# Nanobody variants against a *Streptomyces canus* pyridoxamine 5'-phosphate oxidase family protein

The target, a pyridoxamine 5'-phosphate oxidase family protein from *Streptomyces canus*: MSRATVQLPAATRAFLARPHTAAFTTLRPDGTPHVTPVRFTFDAATGLVRVTTRAGTRKARNVLAGGPAARTALCQADGFRWVTLEGRAAVTDDPVRLAEAVRRYTDRYRAQPPAPLDLVVIEIAVDRVLSLNLR

The starting nanobody, numbered sequentially: EVQLQESGGGLVQAGGSLRLSCAASGSLSGYLIMGWYRQAPGKQREVVAVINDGGRLSYVDSVKGRFTISRDNAKNTVYLQMNSLKPEDTAVYYCNVQFRRRGIIEEWGKGTLVTVSS

The predicted pose of the binder on its target:
């Protein structure tokens, strides 16, 4: 974990702080895109995006199938303003990492995340940030 | 409705030990995770150790080998044994339970202060 923190401009951090869904893109094993809206959290101190989901979903299976090289993209857009967070992703059901994801989800959305029996978290180590029109 | 009461915090010298207790009143039916979080001054609350409904234990890396979480089902109590304490462990420690309802609901204790002096 000694990766450098992601440094974002203040406007970008403010935009991402607003609770909003984002379009989350993963690649199927045949290379075709899968895109769905998700709730997510972003930790600027570690550069980590978290998406809670079910283990059996297409997005979770796409990340698992991609192995250590699985690249994903997540775009929060509101009108003309948008930020895309790109990075490598992994899926985990580790209890501490799940507990952390739930806490962050609850803080951001002030709402209860879904509680499926096969709950997992997709963790994305962000290494590229794109944005436009943030102010 | 579940209420959580922590005890066992205090002042201890570096290298020392403390045992935190969290007693739960009310039904734990549907619980997913019980455990401990901590919040140091100026920092975000972070998870320390949890035990899930299947008995899996998990720890944040900074406490592995020094802290042990355990549960006494008969007393409806979760414990955190903290050994080899470091000044960096100074924080308010919170008990937490997550429940499956229509989503995941969290219940928190009020916290117990642990101060580790050098």
């Amino acid at each position: 974990m000694s990766r450098a923190t992601v440094q974002l401009p203040a406007a970008t951090r403010a935009f991402l702080a607003r609770p909003h869904t984002a379009a989350f893109t993963t690649l199927r094993p045949d290379g075709t895109p899968h895109v769905t809206p998700v709730r997510f959290t972003f930790d600027a101190a570690t550069g980590l995006v978290r998406v809670t989901t079910r283990a059996g979903t297409r997005k979770a299976r796409n990340v698992l199938a991609g192995g250590p090289a699985a690249r994903t993209a997540l775009c929060q857009a509101d009108g003309f303003r948008w930020v895309t967070l790109e990075g490598r992703a992994a899926v985990t059901d580790d209890p501490v990492r799940l507990a952390e994801a739930v806490r962050r989800y609850t803080d951001r959305y002030r709402a209860q995340p879904p509680a499926p029996l096969d709950l997992v978290v997709i963790e994305i180590a962000v290494d590229r940030v794109l944005s436009l029109n943030l102010r | 409705e579940v209420q959580l009461q922590e005890s066992g915090g205090g002042l201890v010298q570096a290298g020392g030990s403390l045992r935190l207790s969290c007693a739960a009143s009310g039904s734990l039916s549907g619980y997913l995770i019980m455990g401990w979080y901590r919040q140091a001054p100026g920092k975000q609350r972070e998870v320390v150790a949890v035990i899930n409904d299947g008995g899996r234990l998990s720890y944040v890396d900074s406490v592995k080998g020094r802290f042990t979480i355990s549960r006494d089902n008969a007393k409806n109590t979760v414990y955190l044994q903290m050994n080899s304490l470091k000044p960096e462990d100074t924080a308010v420690y919170y008990c937490n339970v997550q429940f499956r309802r229509r989503g995941i609901i969290e219940e928190w204790g009020k916290g117990t202060l642990v101060t580790v002096s050098s």

All structures and effects on binding described here are computational predictions, and none is a measurement.

## The CDR3 edge and the target's proline-rich loop

The first variant combines p.Tyr59Met in CDR2 with p.Gly103Leu in CDR3, and its predicted effect on binding is strongly detrimental. In the starting design, binder Tyr59 grazes target Val96, and binder Gly103 lies lightly against the target loop from Gln112 to Ala115. The variant has no reliable modelled placement, so neither the lost ring nor the added bulk can be singled out.

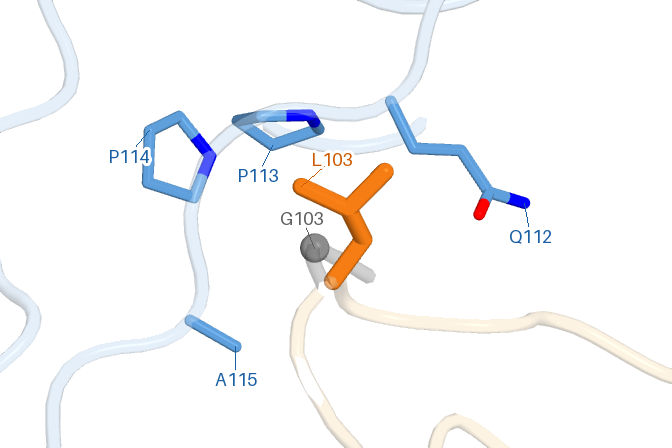
The p.Gly103Leu swap, with the old residue in gray, the new in orange, and target Gln112, Pro113, Pro114 and Ala115 in blue. Here and below, any dashes link polar atoms that lie close in one sampled model; the text follows the consensus of the predictions, so the two can differ.

Pairing p.Ile105Val with p.Glu106Gln in CDR3 places the next variant above the incumbent in predicted binding. Binder Val105 rests on target Gln112 as isoleucine did, and Gln106, now uncharged, keeps only slight contact with target Val102, Arg103 and Thr106. Elsewhere, binder Arg56 gains a salt bridge to target Asp94. The unchanged local contacts do not explain the improvement. Both swaps are carried forward.

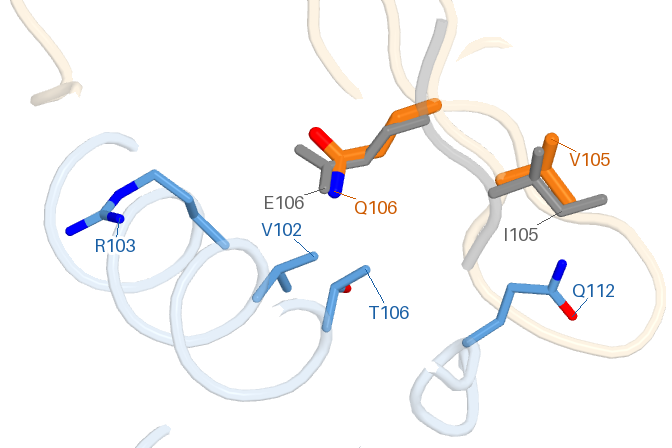
The p.Ile105Val and p.Glu106Gln swaps with target Val102, Arg103, Thr106 and Gln112.

Together, p.Ile33Leu in CDR1 and p.Arg100Gln and p.Ile104Val in CDR3 amount to a large predicted downgrade. In the incumbent, binder Ile33 only brushes target Ala99. Binder Arg100 hydrogen-bonds to the backbone of target Ala115 and Pro116 and lies against Ala115 and Leu117. Binder Ile104 nestles against target Val102, Pro113 and Ala115, pairing backbones with Pro113. No dependable complex emerges, plausibly because shortening both CDR3 side chains loosens the hold on this loop.

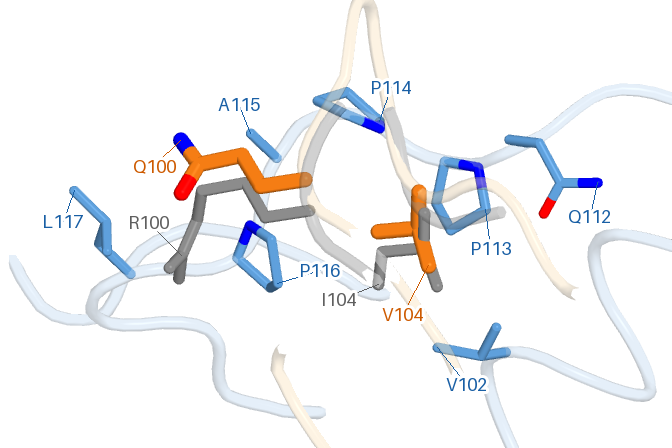
The p.Arg100Gln and p.Ile104Val swaps with target Val102 and the loop from Gln112 to Leu117.

## CDR2 and the acidic start of the target helix

The sequence containing p.Val50Thr and p.Arg56Glu, both in CDR2, is expected to bind far more loosely. Binder Val50 covers target Pro95 and Val96 at the start of a helix, while Arg56 leans on Pro95 and forms salt bridges with target Asp93 and Asp94. The variant's position on the target is uncertain. Either swap could be responsible, since one puts a hydroxyl on a nonpolar patch and the other brings negative charge toward the aspartates.

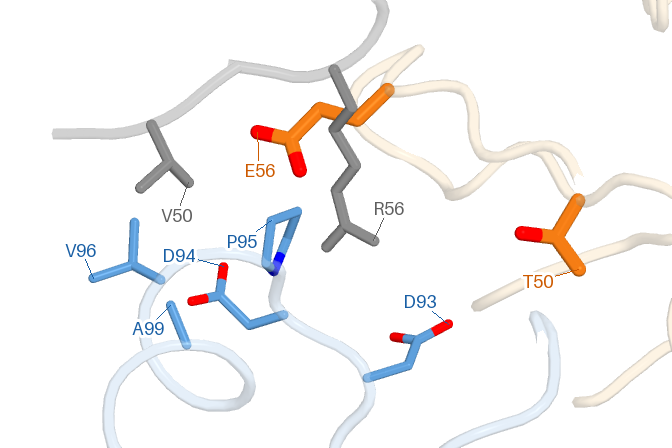
The p.Val50Thr and p.Arg56Glu swaps with target Asp93, Asp94, Pro95 and Val96.

For predicted binding, p.Ile33Gln with p.Ser58Phe is detrimental. Ser58, in the binder's CDR2, sits against target Pro95 and Val96 and hydrogen-bonds to Asp94 and the Val96 backbone. Phenylalanine is much larger and has no hydroxyl for such bonds, which may be why the nanobody docks differently. Binder Phe58 now meets target Leu64 and Ala65, and Gln33 skims target Leu64 and Gly66 instead of Ala99.

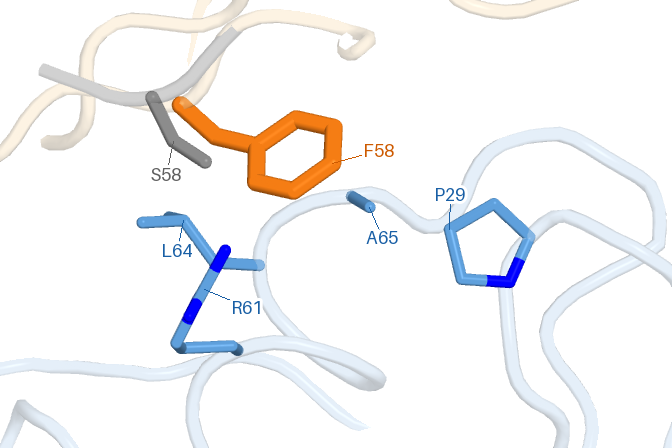
The p.Ser58Phe swap with target Pro29, Arg61, Leu64 and Ala65, the old binder laid onto the new pose.

## Across the helix and its flanking loops

The CDR3 swaps p.Gln98Phe and p.Gly103Gln put the computed binding far below the incumbent's. Binder Gln98 makes glancing contact with target Ala99 and Val102, as Gly103 does with the proline-rich loop. The variant has no trustworthy pose. A rigid ring may crowd the helix, or a polar amide may suit the prolines poorly.

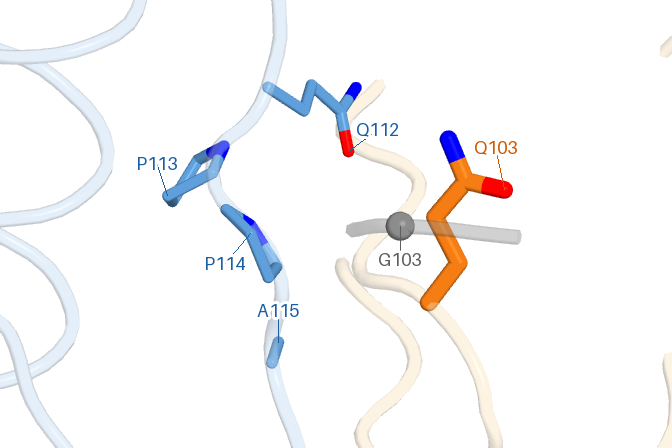
The p.Gly103Gln swap with target Gln112, Pro113, Pro114 and Ala115.

Combining p.Arg56Val with p.Gly103Trp is a severe downgrade in predicted binding. Binder Val56 cannot form salt bridges to target Asp93 and Asp94, and it scarcely reaches Pro95. Binder Trp103 does settle against target Gln112 and Pro114, but binder Arg100 no longer rests on target Ala115. The new aromatic contact apparently fails to offset these losses.

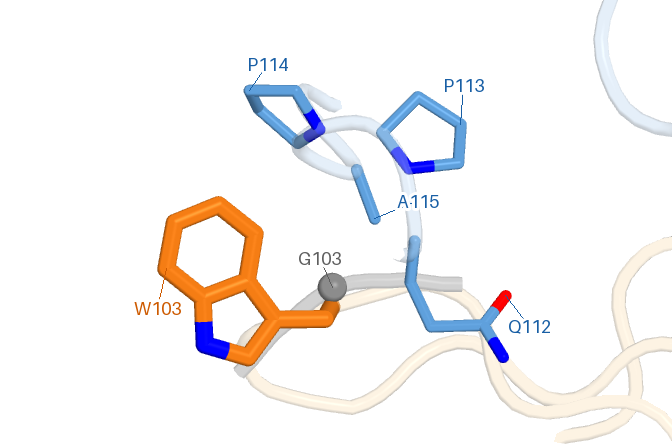
The p.Gly103Trp swap with target Gln112, Pro113, Pro114 and Ala115.

A nanobody with p.Val50Tyr and p.Gln106Ser is modelled as binding much more weakly. Binder Val50 fits against target Pro95 and Val96, whereas Gln106 is only marginally engaged with the helix. With no credible placement for the variant, the cause is uncertain, though a tyrosine that overfills valine's space seems the likelier one.

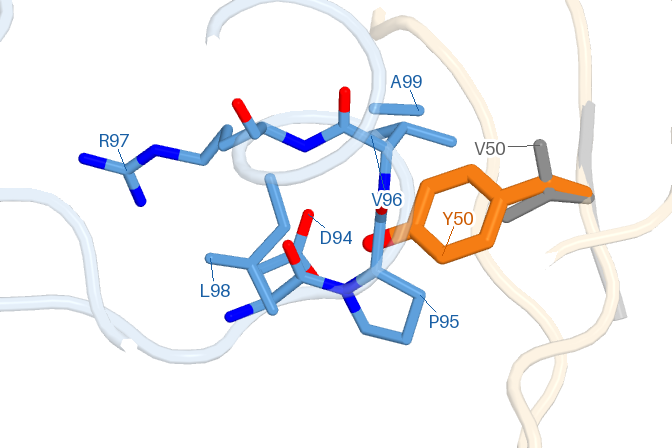
The p.Val50Tyr swap with target Asp94 to Ala99, the variant laid onto the earlier design's pose.

The predicted effect of p.Arg100Leu with p.Gly103Asp is heavily detrimental, and no convincing complex results. Leucine cannot make the hydrogen bonds that binder Arg100 donates to the backbone of target Ala115 and Pro116. Aspartate at binder position 103 would meanwhile put a charge beside a largely nonpolar loop with no cationic side chain. Either change could destabilize this contact.

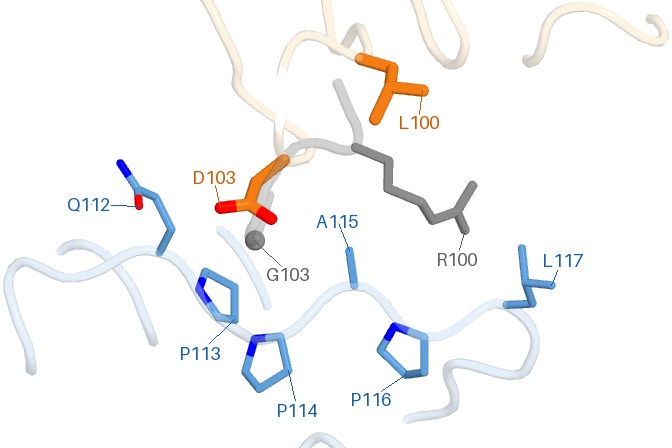
The p.Arg100Leu and p.Gly103Asp swaps with target Gln112 to Leu117, the variant laid onto the earlier design's pose.

## CDR1 and the face of the helix

The CDR1 swaps p.Ser29Ala and p.Ile33Leu lift predicted binding above the incumbent's. Binder position 29 has no lasting contact with the target in either form, and Leu33 brushes target Ala99 much as isoleucine did. Binder framework residue Val47 gains contact with target Glu100, while binder Arg56 loses its bridge to Asp94. A subtle reseating is possible, but the contacts give no clear cause. Both swaps join Val105 and Gln106 in the incumbent.

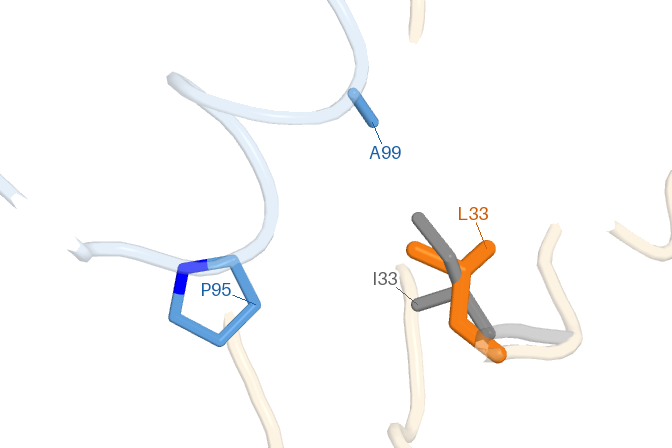
The p.Ile33Leu swap with target Pro95 and Ala99.

Restoring two starting residues, through p.Leu33Ile and p.Val105Ile, is a predicted downgrade. Binder Ile33 presses more fully on target Ala99, Ile105 still rests on target Gln112, and binder Val47 loses its contact with target Glu100. The result supports keeping Leu33 and Val105 as a pair, without showing which matters more.

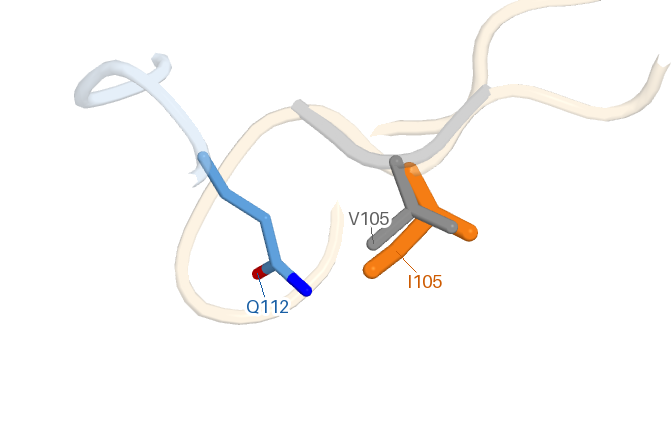
The p.Val105Ile swap with target Gln112.

## CDR2 and CDR3 along the helix and loop

The sequence carrying p.Val50Pro, p.Tyr59Phe and p.Ile104Tyr is predicted to bind far less tightly and has no well-defined pose. Binder Tyr59 merely grazes target Val96, but the other swaps replace well-seated side chains. Proline may distort the binder strand facing target Pro95 and Val96, and tyrosine may be too large for the space Ile104 fills among target Val102, Pro113 and Ala115.

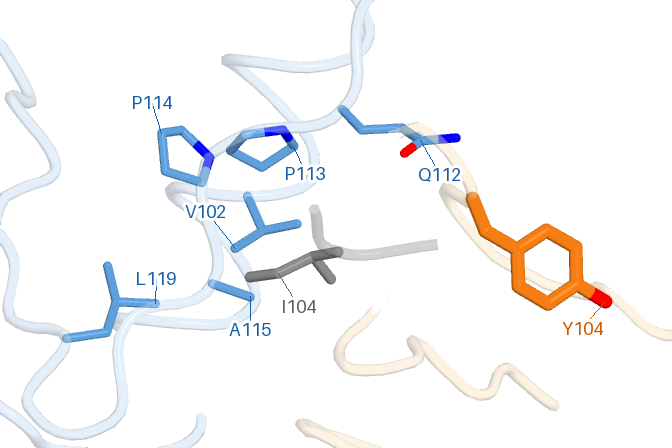
The p.Ile104Tyr swap with target Val102, Gln112 to Ala115 and Leu119, the variant laid onto the earlier design's pose.

As far as computed binding goes, p.Asn52Ser in CDR2 with p.Gly103Ala is strongly detrimental. Binder Ser52 loses asparagine's light touch on target Pro95, and Ala103 only skims the target loop. Binder Gln106 gains a hydrogen bond to target Gln112, but binder Ile104 and Val105 lose their side-chain fit against target Pro113 and Gln112, respectively. This suggests that CDR3 shifts without gaining enough in return.

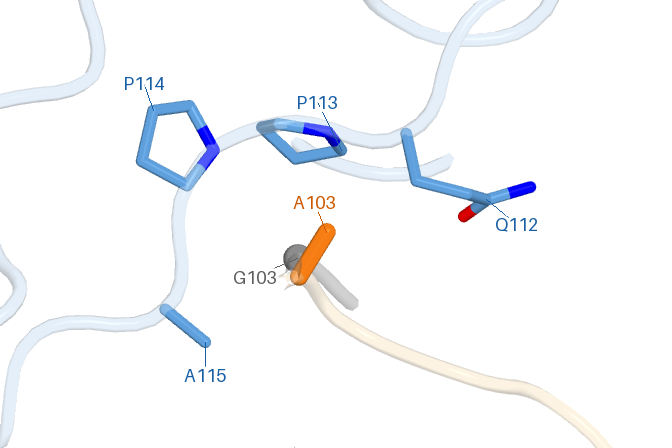
The p.Gly103Ala swap with target Gln112, Pro113, Pro114 and Ala115.

With p.Arg56Met and p.Gly103Val, predicted binding falls below the incumbent's. Binder Met56 keeps contact with target Pro95 but forfeits the Asp93 salt bridge. Binder Val103 lies against target Gln112, Pro113 and Pro114, and binder Arg102 pairs backbones with target Ala115. Binder Val47 and Asn52 also close onto target Ala99 and Pro95. However, binder Ile104 and Val105 again slip from Pro113 and Gln112, which, with the lost charge, may outweigh the gains.

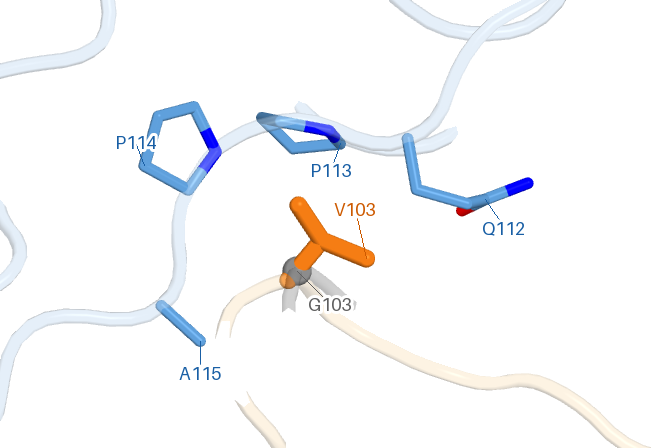
The p.Gly103Val swap with target Gln112, Pro113, Pro114 and Ala115.

The pair p.Tyr59Phe and p.Gln98Ile represents a downgrade in modelled binding. Binder Phe59 remains marginal at target Val96. Binder Ile98 sits firmly on target Val102, and Leu33 gains contact with target Pro95, Leu98 and Ala99. At the loop, binder Arg100 and Val105 ease off target Ala115 and Gln112, and Ile104 loses its backbone bond to Pro113. The closer fit to the helix seems to come at the loop's expense.

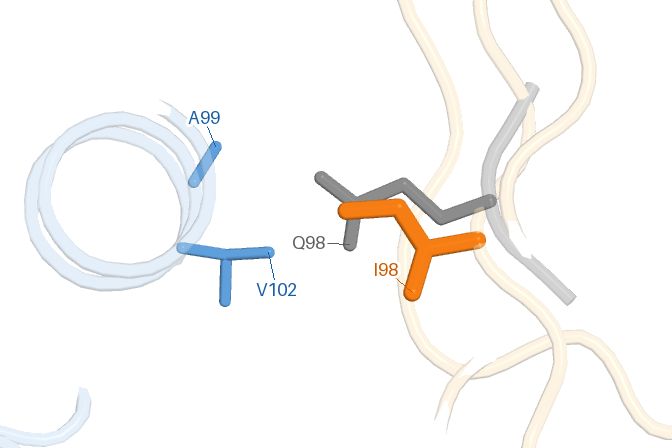
The p.Gln98Ile swap with target Ala99 and Val102.

The variant with p.Leu32Met in CDR1, p.Gln98Met and p.Gly103Met is predicted to bind more tightly. Binder Met32 reaches target strand residue Leu119, where leucine had no stable contact. Binder Met98 rests on target Ala99 and Val102, and Met103 on Pro113 and Pro114, both closer fits than before. Binder Leu33 gains contact with target Pro95 and Ala99, and Val47 moves from Glu100 to Ala99. Binder Tyr37 loses contact with target Arg103, and binder Arg100 its hydrogen bond to Ala115, but Ile104 stays seated. Flexible, unbranched methionine may fill these nonpolar gaps without dislodging CDR3, although no swap can be credited alone. All three are kept.

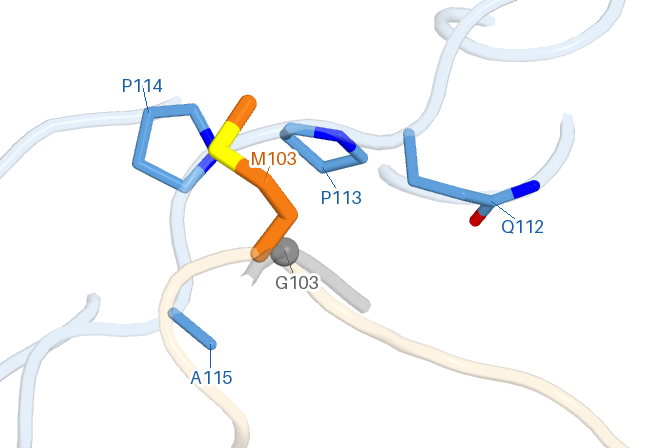
The p.Gly103Met swap with target Gln112, Pro113, Pro114 and Ala115.

## The interface as a whole

The best design carries p.Ser29Ala, p.Leu32Met, p.Ile33Leu, p.Gln98Met, p.Gly103Met, p.Ile105Val and p.Glu106Gln. Its interface is modelled with confidence, and its predicted binding far exceeds the starting design's.

Its sequence: EVQLQESGGGLVQAGGSLRLSCAASGSLAGYMLMGWYRQAPGKQREVVAVINDGGRLSYVDSVKGRFTISRDNAKNTVYLQMNSLKPEDTAVYYCNVMFRRRMIVQEWGKGTLVTVSS

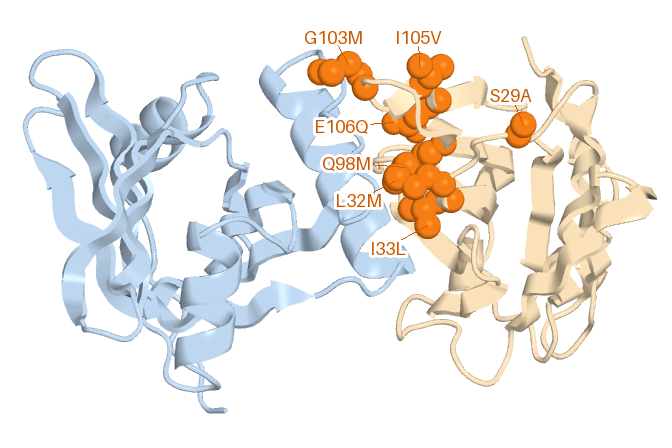
The whole final complex, with the target in pale blue, the binder in pale orange, and side chains that differ from the start as orange spheres.

The predictions favor a binder that holds the helix and the proline-rich loop at once. At the acidic start of the helix, they favor a cation and a small hydrogen-bonding side chain: binder Arg56 for target Asp93 and Asp94, and Ser58 for Asp94 and the Val96 backbone. Along the helix, from target Pro95 to Val102, they favor moderate aliphatic side chains, supplied by binder Leu33, Val47, Val50 and Met98. Binder Met32 extends this nonpolar surface to target Leu119.

At the loop, the favored arrangement has binder Ile104 against target Val102, Pro113 and Ala115, Met103 over Pro113 and Pro114, and the long Arg100 along Ala115 and Leu117. Backbone hydrogen bonds join binder Arg102 and Ile104 to target Ala115 and Pro113, and binder Gln106 hydrogen-bonds to target Gln112. Binder Glu46 remains near the like-charged target Glu100, a possible liability that no variant tests.

Because the swaps come in groups, the cautions are inferences. The predictions argue against replacing binder Val50, Arg56, Arg100 or Ile104, and against aromatic bulk at binder positions 58 and 98. At binder position 103, methionine is the only replacement for glycine found in an improved variant. Above all, they disfavor gaining local contact at the cost of the salt bridges or the seating of CDR3 on the loop.